# Fitting a nanobody to glutaredoxin

A methionine sits near the end of a helix in the target, a glutaredoxin from Pseudomonadota, just before a proline-rich loop. The starting nanobody gathers side chains from all three binding loops (CDR1, CDR2 and CDR3) around it. All the structures and changes in binding described here are computed, with none measured at the bench.

Target sequence: MPDIVMYTTAMCPYCVRAKMLLQRKGMKWEEKRIDLDHSLAGEMQQRSNRRTVPQIFIGEHHVGGYDDMAELDAMGQLDPMLGLAPPRVPGDASHTMDASEDAPT

Starting nanobody: QVQLQESGGGLVQPGGSLRLSCAASGFTLRDYIMSWVRQAPGEGREWVSSIVIFIDLKYYADSVKGRFTIARDNVKNTLYLLMDSLKSDDTAVYYCARVSTSNLEDASWGQGTQVTVSS

The predicted pose of the binder on its target:
């Protein structure tokens, strides 16, 4: 299981969506509430160069906020970072006009 | 500018071994998912192996599992594919690819290196 950290606040709809996404994948995370400990807001800003929540990290890698993580998931690239599946074939393989269909094997 | 350069391909007999290299410039491998993809004549692209560098997690297609090993050297910023027990079905152009980690970036591909397994 990879080491996941999420910076959040209370009353944060995008934080709820981020948690739900990870829960659907069976993942656990360390939650850092920046509204409960203001030093964590500074930590988040230093690590992410962002002031908004949520911010998600997998190990040292900054995934971004909810929209960034959801986009990776839609592209089939989040599951590989979580140890759940290999990545999709990149680039032209996802092109419907130039590539074969996603064939099972 | 992101560049990927594959090398190490060639002609080899069945059962032989090769080491492919992919020298990366314009980015640091550590932050990315890197893949090897191959394409045989007249066929679509086939995923071979991937590594999620920042958590050192390796994936292999069933067709190569136990025969191929993906590796990297972070100091040389170079990805490797170590191929053992090669078969004629492994004949293809092998590409190194940097997998996109955002919807705003396209995957980056190298030029490819030819591997030919023939008796």
């Amino acid at each position: 299981m990879p080491d996941i950290v999420m910076y959040t606040t209370a009353m944060c709809p995008y934080c709820v969506r981020a948690k739900m996404l990870l829960q659907r994948k069976g993942m656990k995370w360390e939650e850092k509430r920046i509204d409960l400990d203001h030093s964590l807001a500074g930590e988040m800003q230093q690590r992410s160069n962002r002031r908004t929540v949520p911010q998600i990290f997998i190990g040292e890698h900054h995934v971004g906020g909810y929209d960034d993580m959801a986009e990776l998931d839609a592209m089939g690239q989040l599951d590989p970072m979580l140890g759940l599946a290999p990545p999709r074939v990149p680039g032209d393989a996802s092109h419907t006009m130039d590539a074969s269909e996603d064939a099972p094997t | 500018q992101v560049q990927l350069q594959e090398s190490g391909g060639g002609l080899v007999q069945p059962g032989g071994s090769l080491r492919l290299s992919c020298a990366a410039s314009g980015f640091t491998l550590r932050d990315y998912i890197m893949s090897w993809v191959r394409q045989a004549p007249g066929e679509g692209r086939e995923w071979v192996s991937s590594i999620v560098i920042f958590i050192d997690l390796k994936y292999y297609a069933d067709s190569v599992k136990g025969r191929f090993t993906i590796a990297r050297d972070n100091v040389k910023n170079t990805l490797y594919l170590l191929m053992d027990s090669l078969k004629s079905d492994d004949t293809a152009v092998y590409y190194c690819a940097r997998v996109s980690t955002s919807n705003l970036e396209d995957a980056s591909w190298g030029q490819g290196t030819q591997v030919t397994v023939s008796s």

That methionine is Met81. Numbering runs sequentially along each chain, without an antibody scheme. Each variant makes one mutation in the baseline, the best nanobody so far.

1. Q: Phe54 in CDR2 rests against the target's His61 and Met81. Does the Phe54Leu variant represent an improvement in predicted binding? A: No, a large regression. The variant has no reliable modelled pose. Leucine is still hydrophobic, so the loss of the broad, flat ring may be what matters.

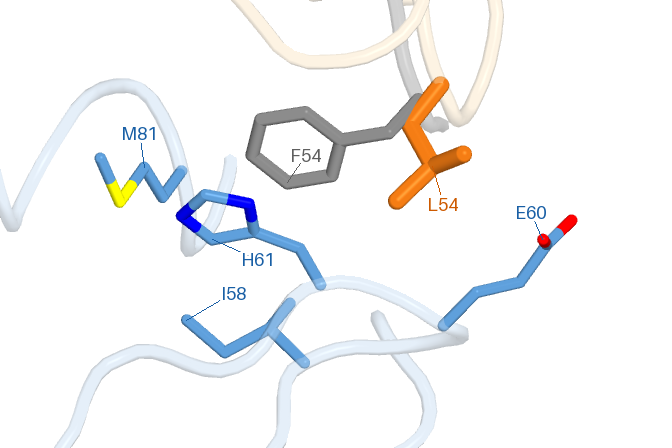
Phe54Leu laid onto the baseline pose near target His61 and Met81, with the old side chain gray, the new one orange and target residues blue. Dashes in these pictures mark polar contacts in a single prediction; the text goes by what most predictions agree on, which may be fewer bonds.

2. Q: Is predicted binding preserved, improved or reduced following Phe54Tyr, which adds a hydroxyl to the ring touching target His61 and Met81? A: Greatly reduced. No convincing complex emerges. An aromatic ring is apparently not enough, perhaps because the hydroxyl lacks room or a hydrogen-bond partner.

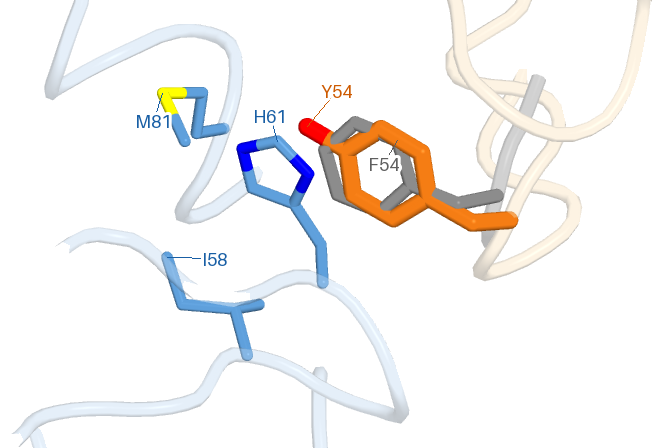
Phe54Tyr beside target Ile58, His61 and Met81.

3. Q: Asn103 in CDR3 touches and hydrogen-bonds to Glu71 on a target helix. Is Asn103Lys predicted to improve on the baseline? A: Yes, an improvement, and it is carried forward. Lys103 hydrogen-bonds to Glu71 through its own backbone and lies against both Glu71 and target Met75. Its longer carbon chain probably supplies useful packing. Positive charge near a glutamate may also help, although no salt bridge is seen.

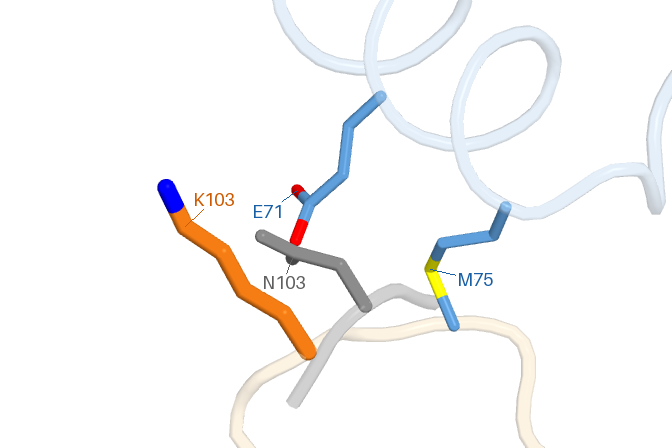
Asn103Lys with target Glu71 and Met75.

4. Q: Ile33 in CDR1 contacts target Met81 and Pro87. What is the best estimate of whether Ile33Leu strengthens, weakens or preserves binding? A: It weakens it sharply, by this prediction. The nanobody can no longer be placed with confidence. Leucine and isoleucine differ only in where they branch, which suggests that the space between helix and loop demands a particular shape.

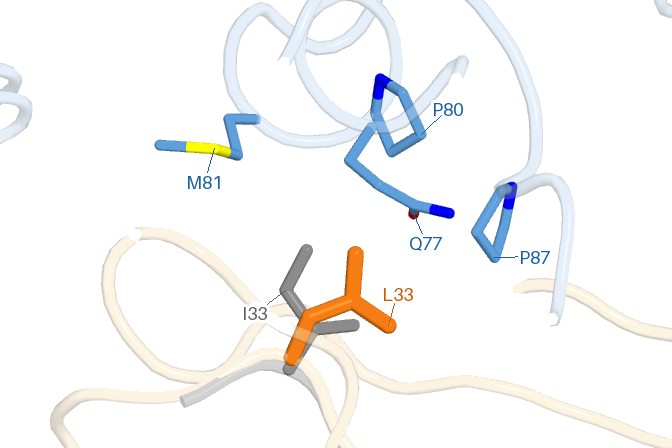
Ile33Leu among target Gln77, Pro80, Met81 and Pro87.

5. Q: Ile55 in CDR2 leans on target Pro2 and Met81. Would Ile55Tyr be a step backward for this binder? A: Yes, predicted binding worsens greatly. There is no trustworthy pose to inspect, but a long, rigid ring may be too bulky for a spot that suits a compact side chain.

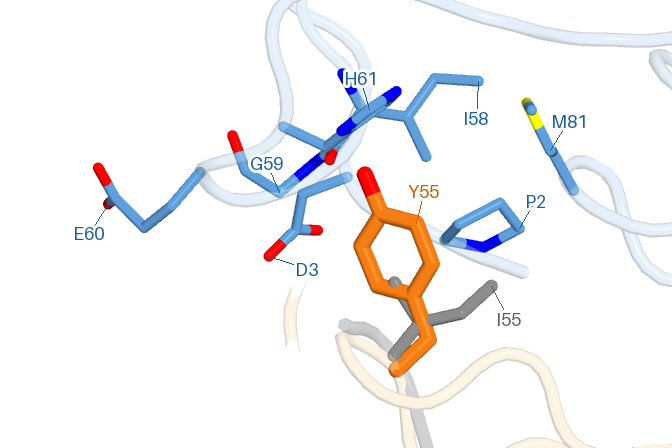
Ile55Tyr laid onto the baseline pose near target Pro2, Ile58 and Met81.

6. Q: Ser50 in CDR2 sits against target Pro87. Does Ser50Trp leave binding intact? A: No, it is predicted to impair binding severely, and no dependable arrangement of the two proteins is found. Tryptophan often stacks well on proline, but where little serine already makes contact, there is probably no room for it.

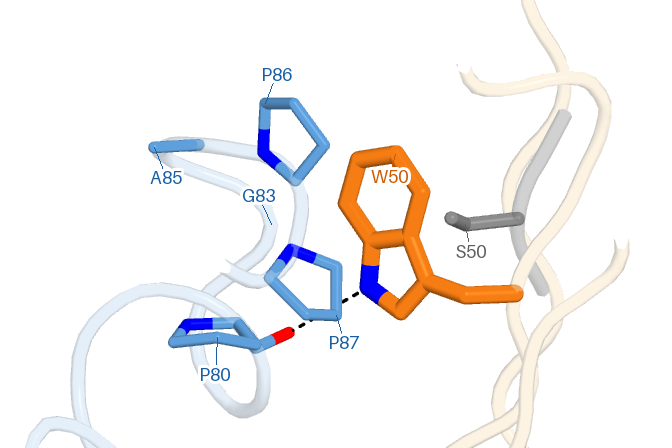
Ser50Trp with target Pro80, Ala85, Pro86 and Pro87.

7. Q: With Lys103 in the baseline, Phe54 touches target Ile58 as well as His61 and Met81. Does Phe54Tyr represent an improvement in this setting? A: No, again a large predicted regression with an uncertain pose. The same result in both backgrounds points toward a local problem with the hydroxyl.

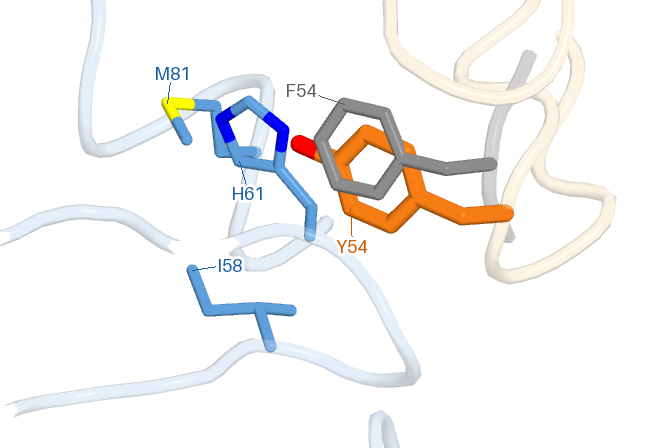
Phe54Tyr in the Lys103 nanobody, beside target Ile58, His61 and Met81.

8. Q: Ser35 in CDR1 only grazes target Pro87 and Val89. Is binding preserved, improved or reduced following Ser35Arg? A: Much reduced, in the prediction, which settles on no credible complex. Light contact need not mean spare room, and these nonpolar neighbours seem poorly suited to a large, charged side chain.

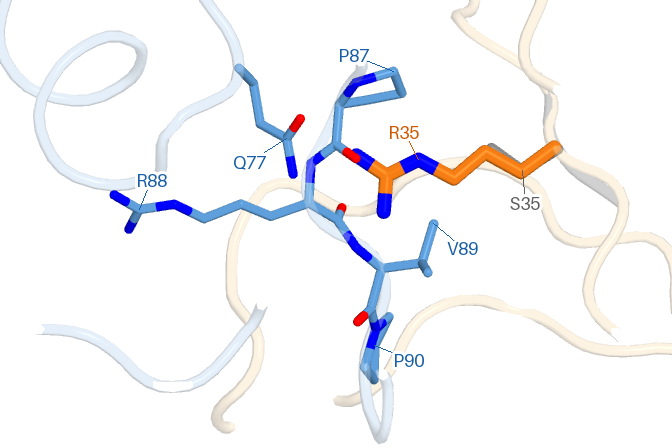
Ser35Arg laid onto the baseline pose near target Pro87, Arg88 and Val89.

9. Q: Tyr59 in CDR2 hydrogen-bonds to the target backbone at Pro80 and Ala85, and packs against those residues plus Pro86 and Pro87. Is Tyr59Leu predicted to improve on the baseline? A: No, a long step backward. The binding pose becomes unreliable. Leucine has neither a hydroxyl for the backbone nor a ring for the prolines, and both losses probably count.

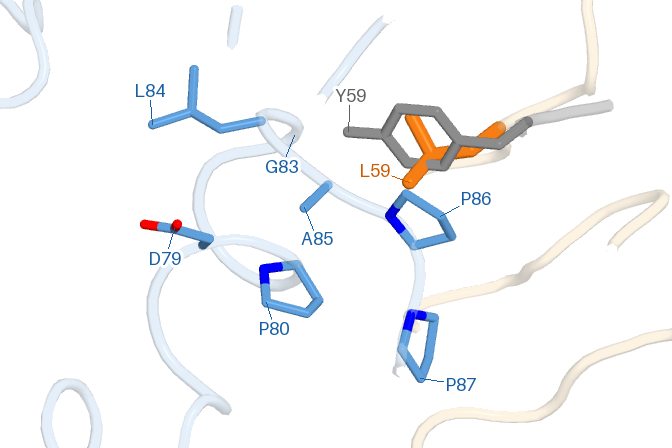
Tyr59Leu with target Pro80, Ala85, Pro86 and Pro87.

10. Q: Phe54His changes the ring that meets target Ile58, His61 and Met81. Is it estimated to strengthen, weaken or preserve binding? A: It weakens predicted binding greatly, leaving no well-defined pose. Histidine may be too polar for this patch. Together with the leucine and tyrosine results, this suggests a need for a flat, wholly nonpolar ring.

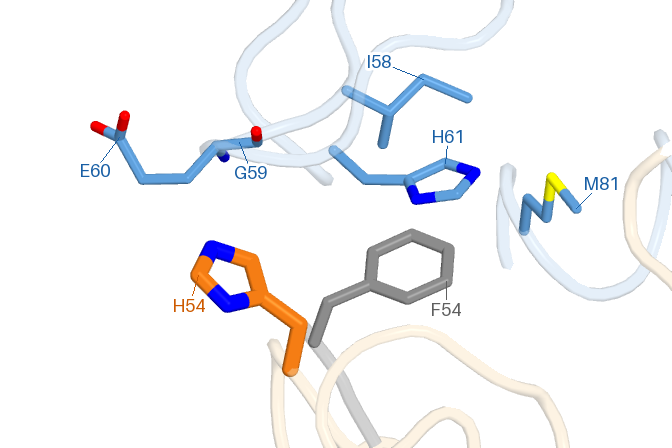
Phe54His laid onto the baseline pose near target Ile58, His61 and Met81.

11. Q: Val52 in CDR2 nestles against target Pro80 and Met81. Would Val52Asn be a step backward? A: Yes, computed binding is far worse, and the complex cannot be modelled with confidence. Asparagine is close to valine in size, so the likely cost is pulling a polar amide out of water and onto nonpolar side chains.

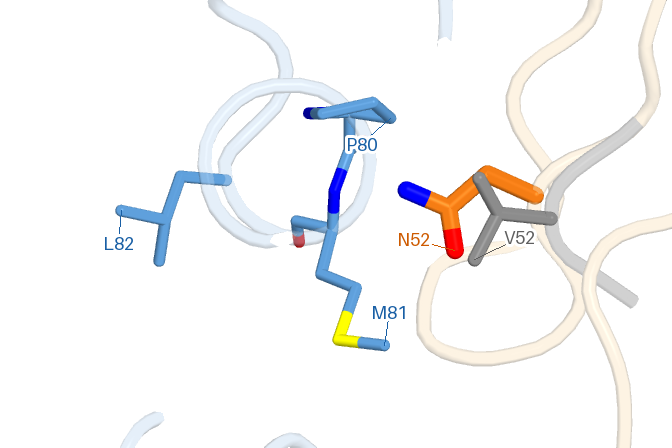
Val52Asn laid onto the baseline pose near target Pro80, Met81 and Leu82.

12. Q: Ile55Glu puts an acid where isoleucine contacts target Pro2 and Met81. Does it leave binding intact? A: No, predicted binding is badly impaired, with no reliable placement. Neither neighbour offers a charged side chain to pair with glutamate. As with tyrosine, the result suggests a preference for something compact and hydrophobic.

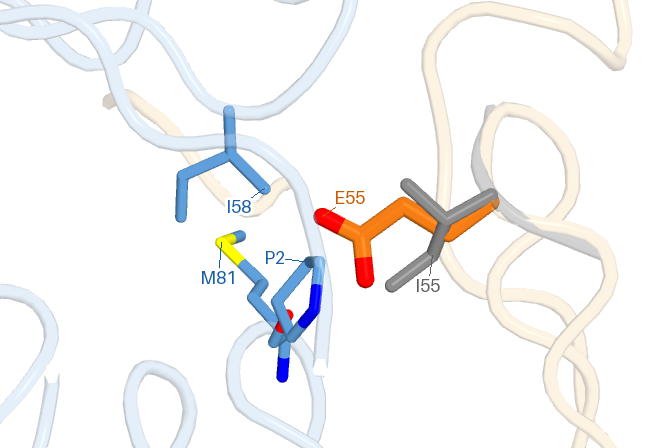
Ile55Glu laid onto the baseline pose near target Pro2, Ile58 and Met81.

13. Q: Val99 in CDR3 touches target Gln77. Does the Val99His variant represent an improvement in binding? A: Yes, a predicted improvement, and it joins Lys103 in the baseline. His99 keeps the Gln77 contact, adds a hydrogen bond to it and reaches target Pro87 and Pro90. Histidine seems to suit this mixed surface, offering a ring nitrogen to the amide and a flat shape to the prolines. The nanobody's Thr101 loses its packing against target Leu72, apparently an affordable price.

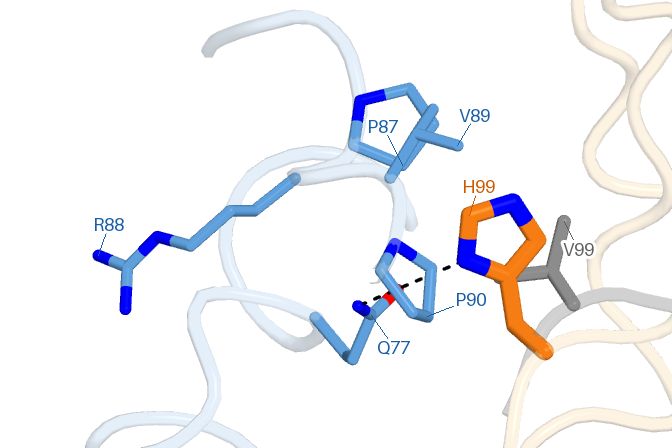
Val99His with target Gln77, Pro87 and Pro90.

14. Q: Ser100 in CDR3 just brushes target Met75 and Gln77. Is predicted binding preserved, improved or reduced following Ser100Tyr? A: Reduced. Tyr100 settles against Met75, and the nanobody's His99 gains a hydrogen bond to the target backbone at Arg88. However, its Lys103 loses Met75 and its Phe54 loses target Ile58. The new ring may be displacing contacts worth more than those it brings.

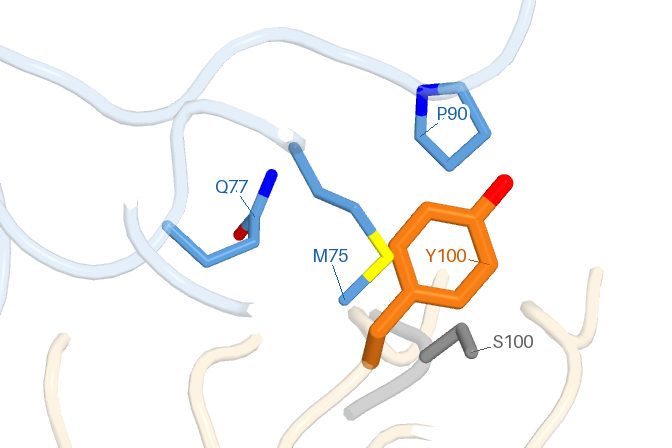
Ser100Tyr with target Met75, Gln77 and Pro90.

15. Q: Tyr59 lies along the target's prolines and hydrogen-bonds to the backbone of Pro80 and Ala85. Is Tyr59Trp predicted to improve on the baseline? A: No, a step backward. Trp59 covers target Gly83, Ala85, Pro86 and Pro87 but makes neither hydrogen bond, and the nanobody's His99 loses its hold on target Gln77. A larger ring apparently cannot make up for a well-placed hydroxyl.

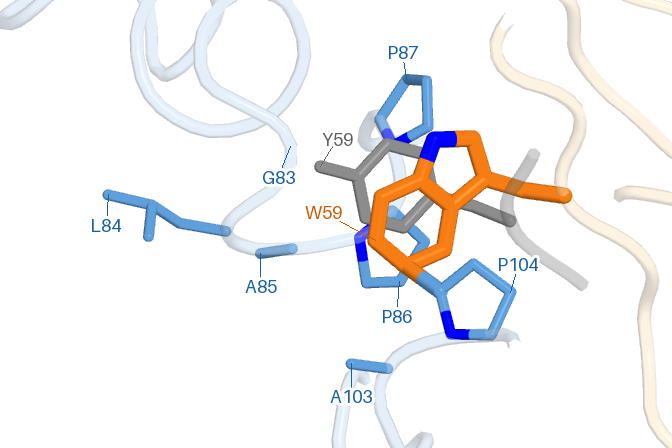
Tyr59Trp with target Gly83, Ala85, Pro86 and Pro87.

16. Q: Ser35 now makes only glancing contact with target Pro87. What is the best estimate for Ser35Ile: stronger, weaker or preserved binding? A: Much weaker, by this prediction, and without a convincing pose. Since hydrophobic isoleucine and charged arginine both fare badly here, size is the likelier shared problem.

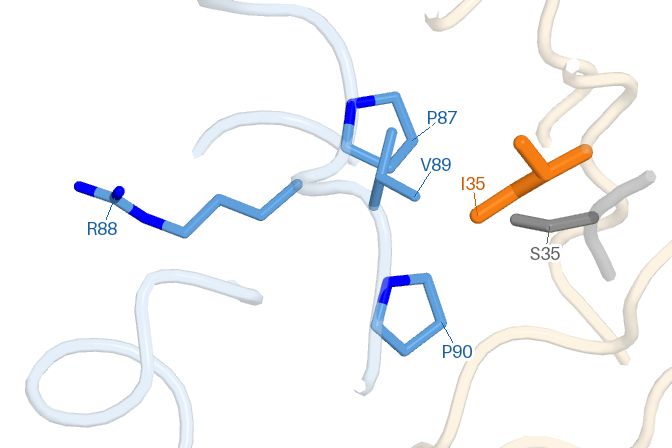
Ser35Ile with target Pro87, Arg88, Val89 and Pro90.

17. Q: Lys103 lies against target Glu71 and Met75, with its backbone hydrogen-bonded to Glu71. Would Lys103Arg be a step backward? A: No, in predicted binding it is more like standing still, so the baseline keeps lysine. Arg103 makes the same contacts, which suggests that either long, positively charged side chain can do the job.

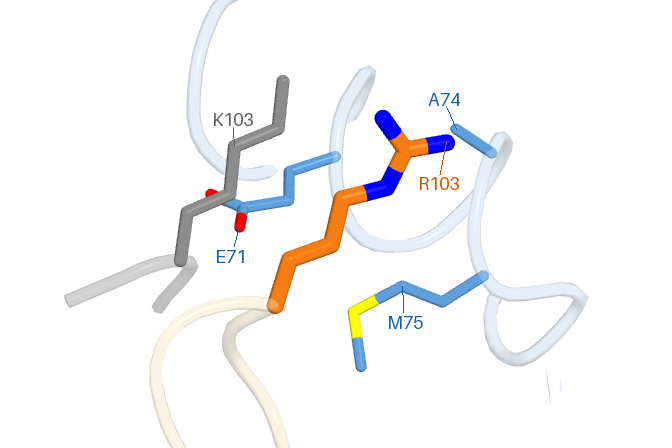
Lys103Arg with target Glu71, Ala74 and Met75.

18. Q: Thr101 in CDR3 lightly touches target Leu72 and Met75. Does Thr101Asn leave binding intact? A: No, it greatly impairs predicted binding. Asn101 skims target His61, Leu72 and Met81. Elsewhere, the nanobody's Lys103 loses target Met75, while its framework residue Val37 gains target Val89. These modest shifts do not explain so large a drop.

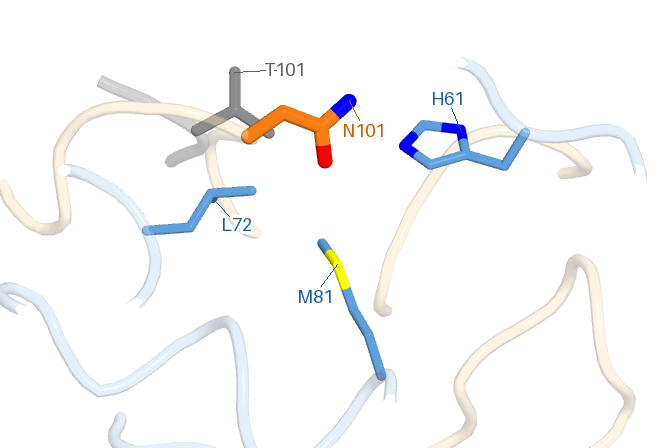
Thr101Asn with target His61, Leu72 and Met81.

19. Q: Tyr59Arg replaces the ring that rests on the target's prolines and the hydroxyl that bonds to its Pro80 and Ala85 backbone. Does this variant represent an improvement? A: No, a predicted regression. Arg59 hydrogen-bonds to the target backbone at Gly83 and packs only against Ala85 and Pro86. The nanobody's Val52, Ile55 and His99 also lose packing against target Pro80, Met81 and Gln77, respectively. Tyrosine may therefore help seat the wider interface.

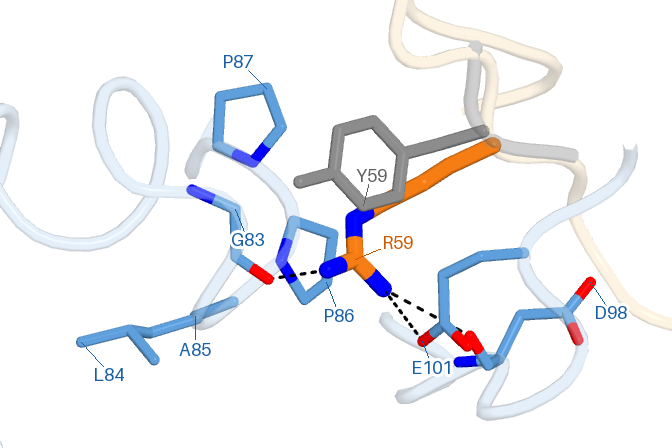
Tyr59Arg with target Gly83, Ala85, Pro86 and Pro87.

The best design overall carries Asn103Lys and Val99His. It is predicted to bind far better than the starting nanobody, with moderate confidence in the modelled interface.

Final nanobody: QVQLQESGGGLVQPGGSLRLSCAASGFTLRDYIMSWVRQAPGEGREWVSSIVIFIDLKYYADSVKGRFTIARDNVKNTLYLLMDSLKSDDTAVYYCARHSTSKLEDASWGQGTQVTVSS

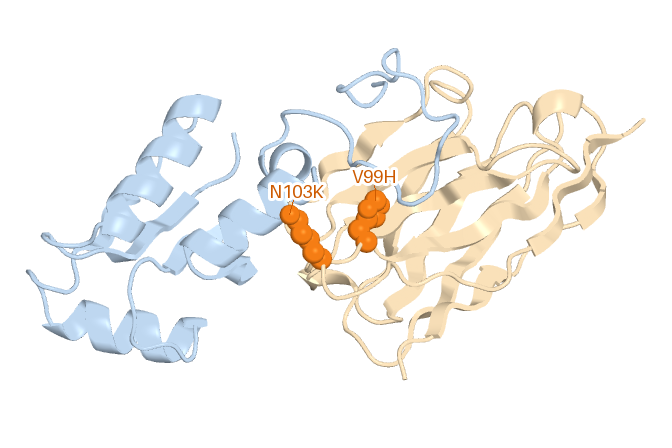
The whole final complex, with the target pale blue, the nanobody pale orange and its changed side chains, His99 and Lys103, as orange spheres.

What does this target want from a binder? The predictions favor a closely fitted hydrophobic cover for its Met81, built from the nanobody's Ile33, Val52, Phe54 and Ile55. That means a plain aromatic ring at 54 and compact, branched side chains at the others, with even leucine a poor substitute at 33.

Along the target's proline-rich stretch, they favor tyrosine at binder position 59, where it combines ring packing with hydrogen bonds to the backbone. Small residues at binder positions 35 and 50 appear to leave room for target Pro87. The nanobody's Trp47 and Ala107 also touch this loop, though no variant tests them.

The predicted gains come from CDR3: histidine at 99 to link target Gln77 with the prolines, and lysine or arginine at 103 to span target Glu71 and Met75. Between them, the nanobody's Ser100 and Thr101 each fare better than the one replacement tried. The binder mutations to avoid, by these predictions, are those that add polar groups at 52, 54 or 55, add bulk at 35, 50 or 100, or give up the tyrosine at 59.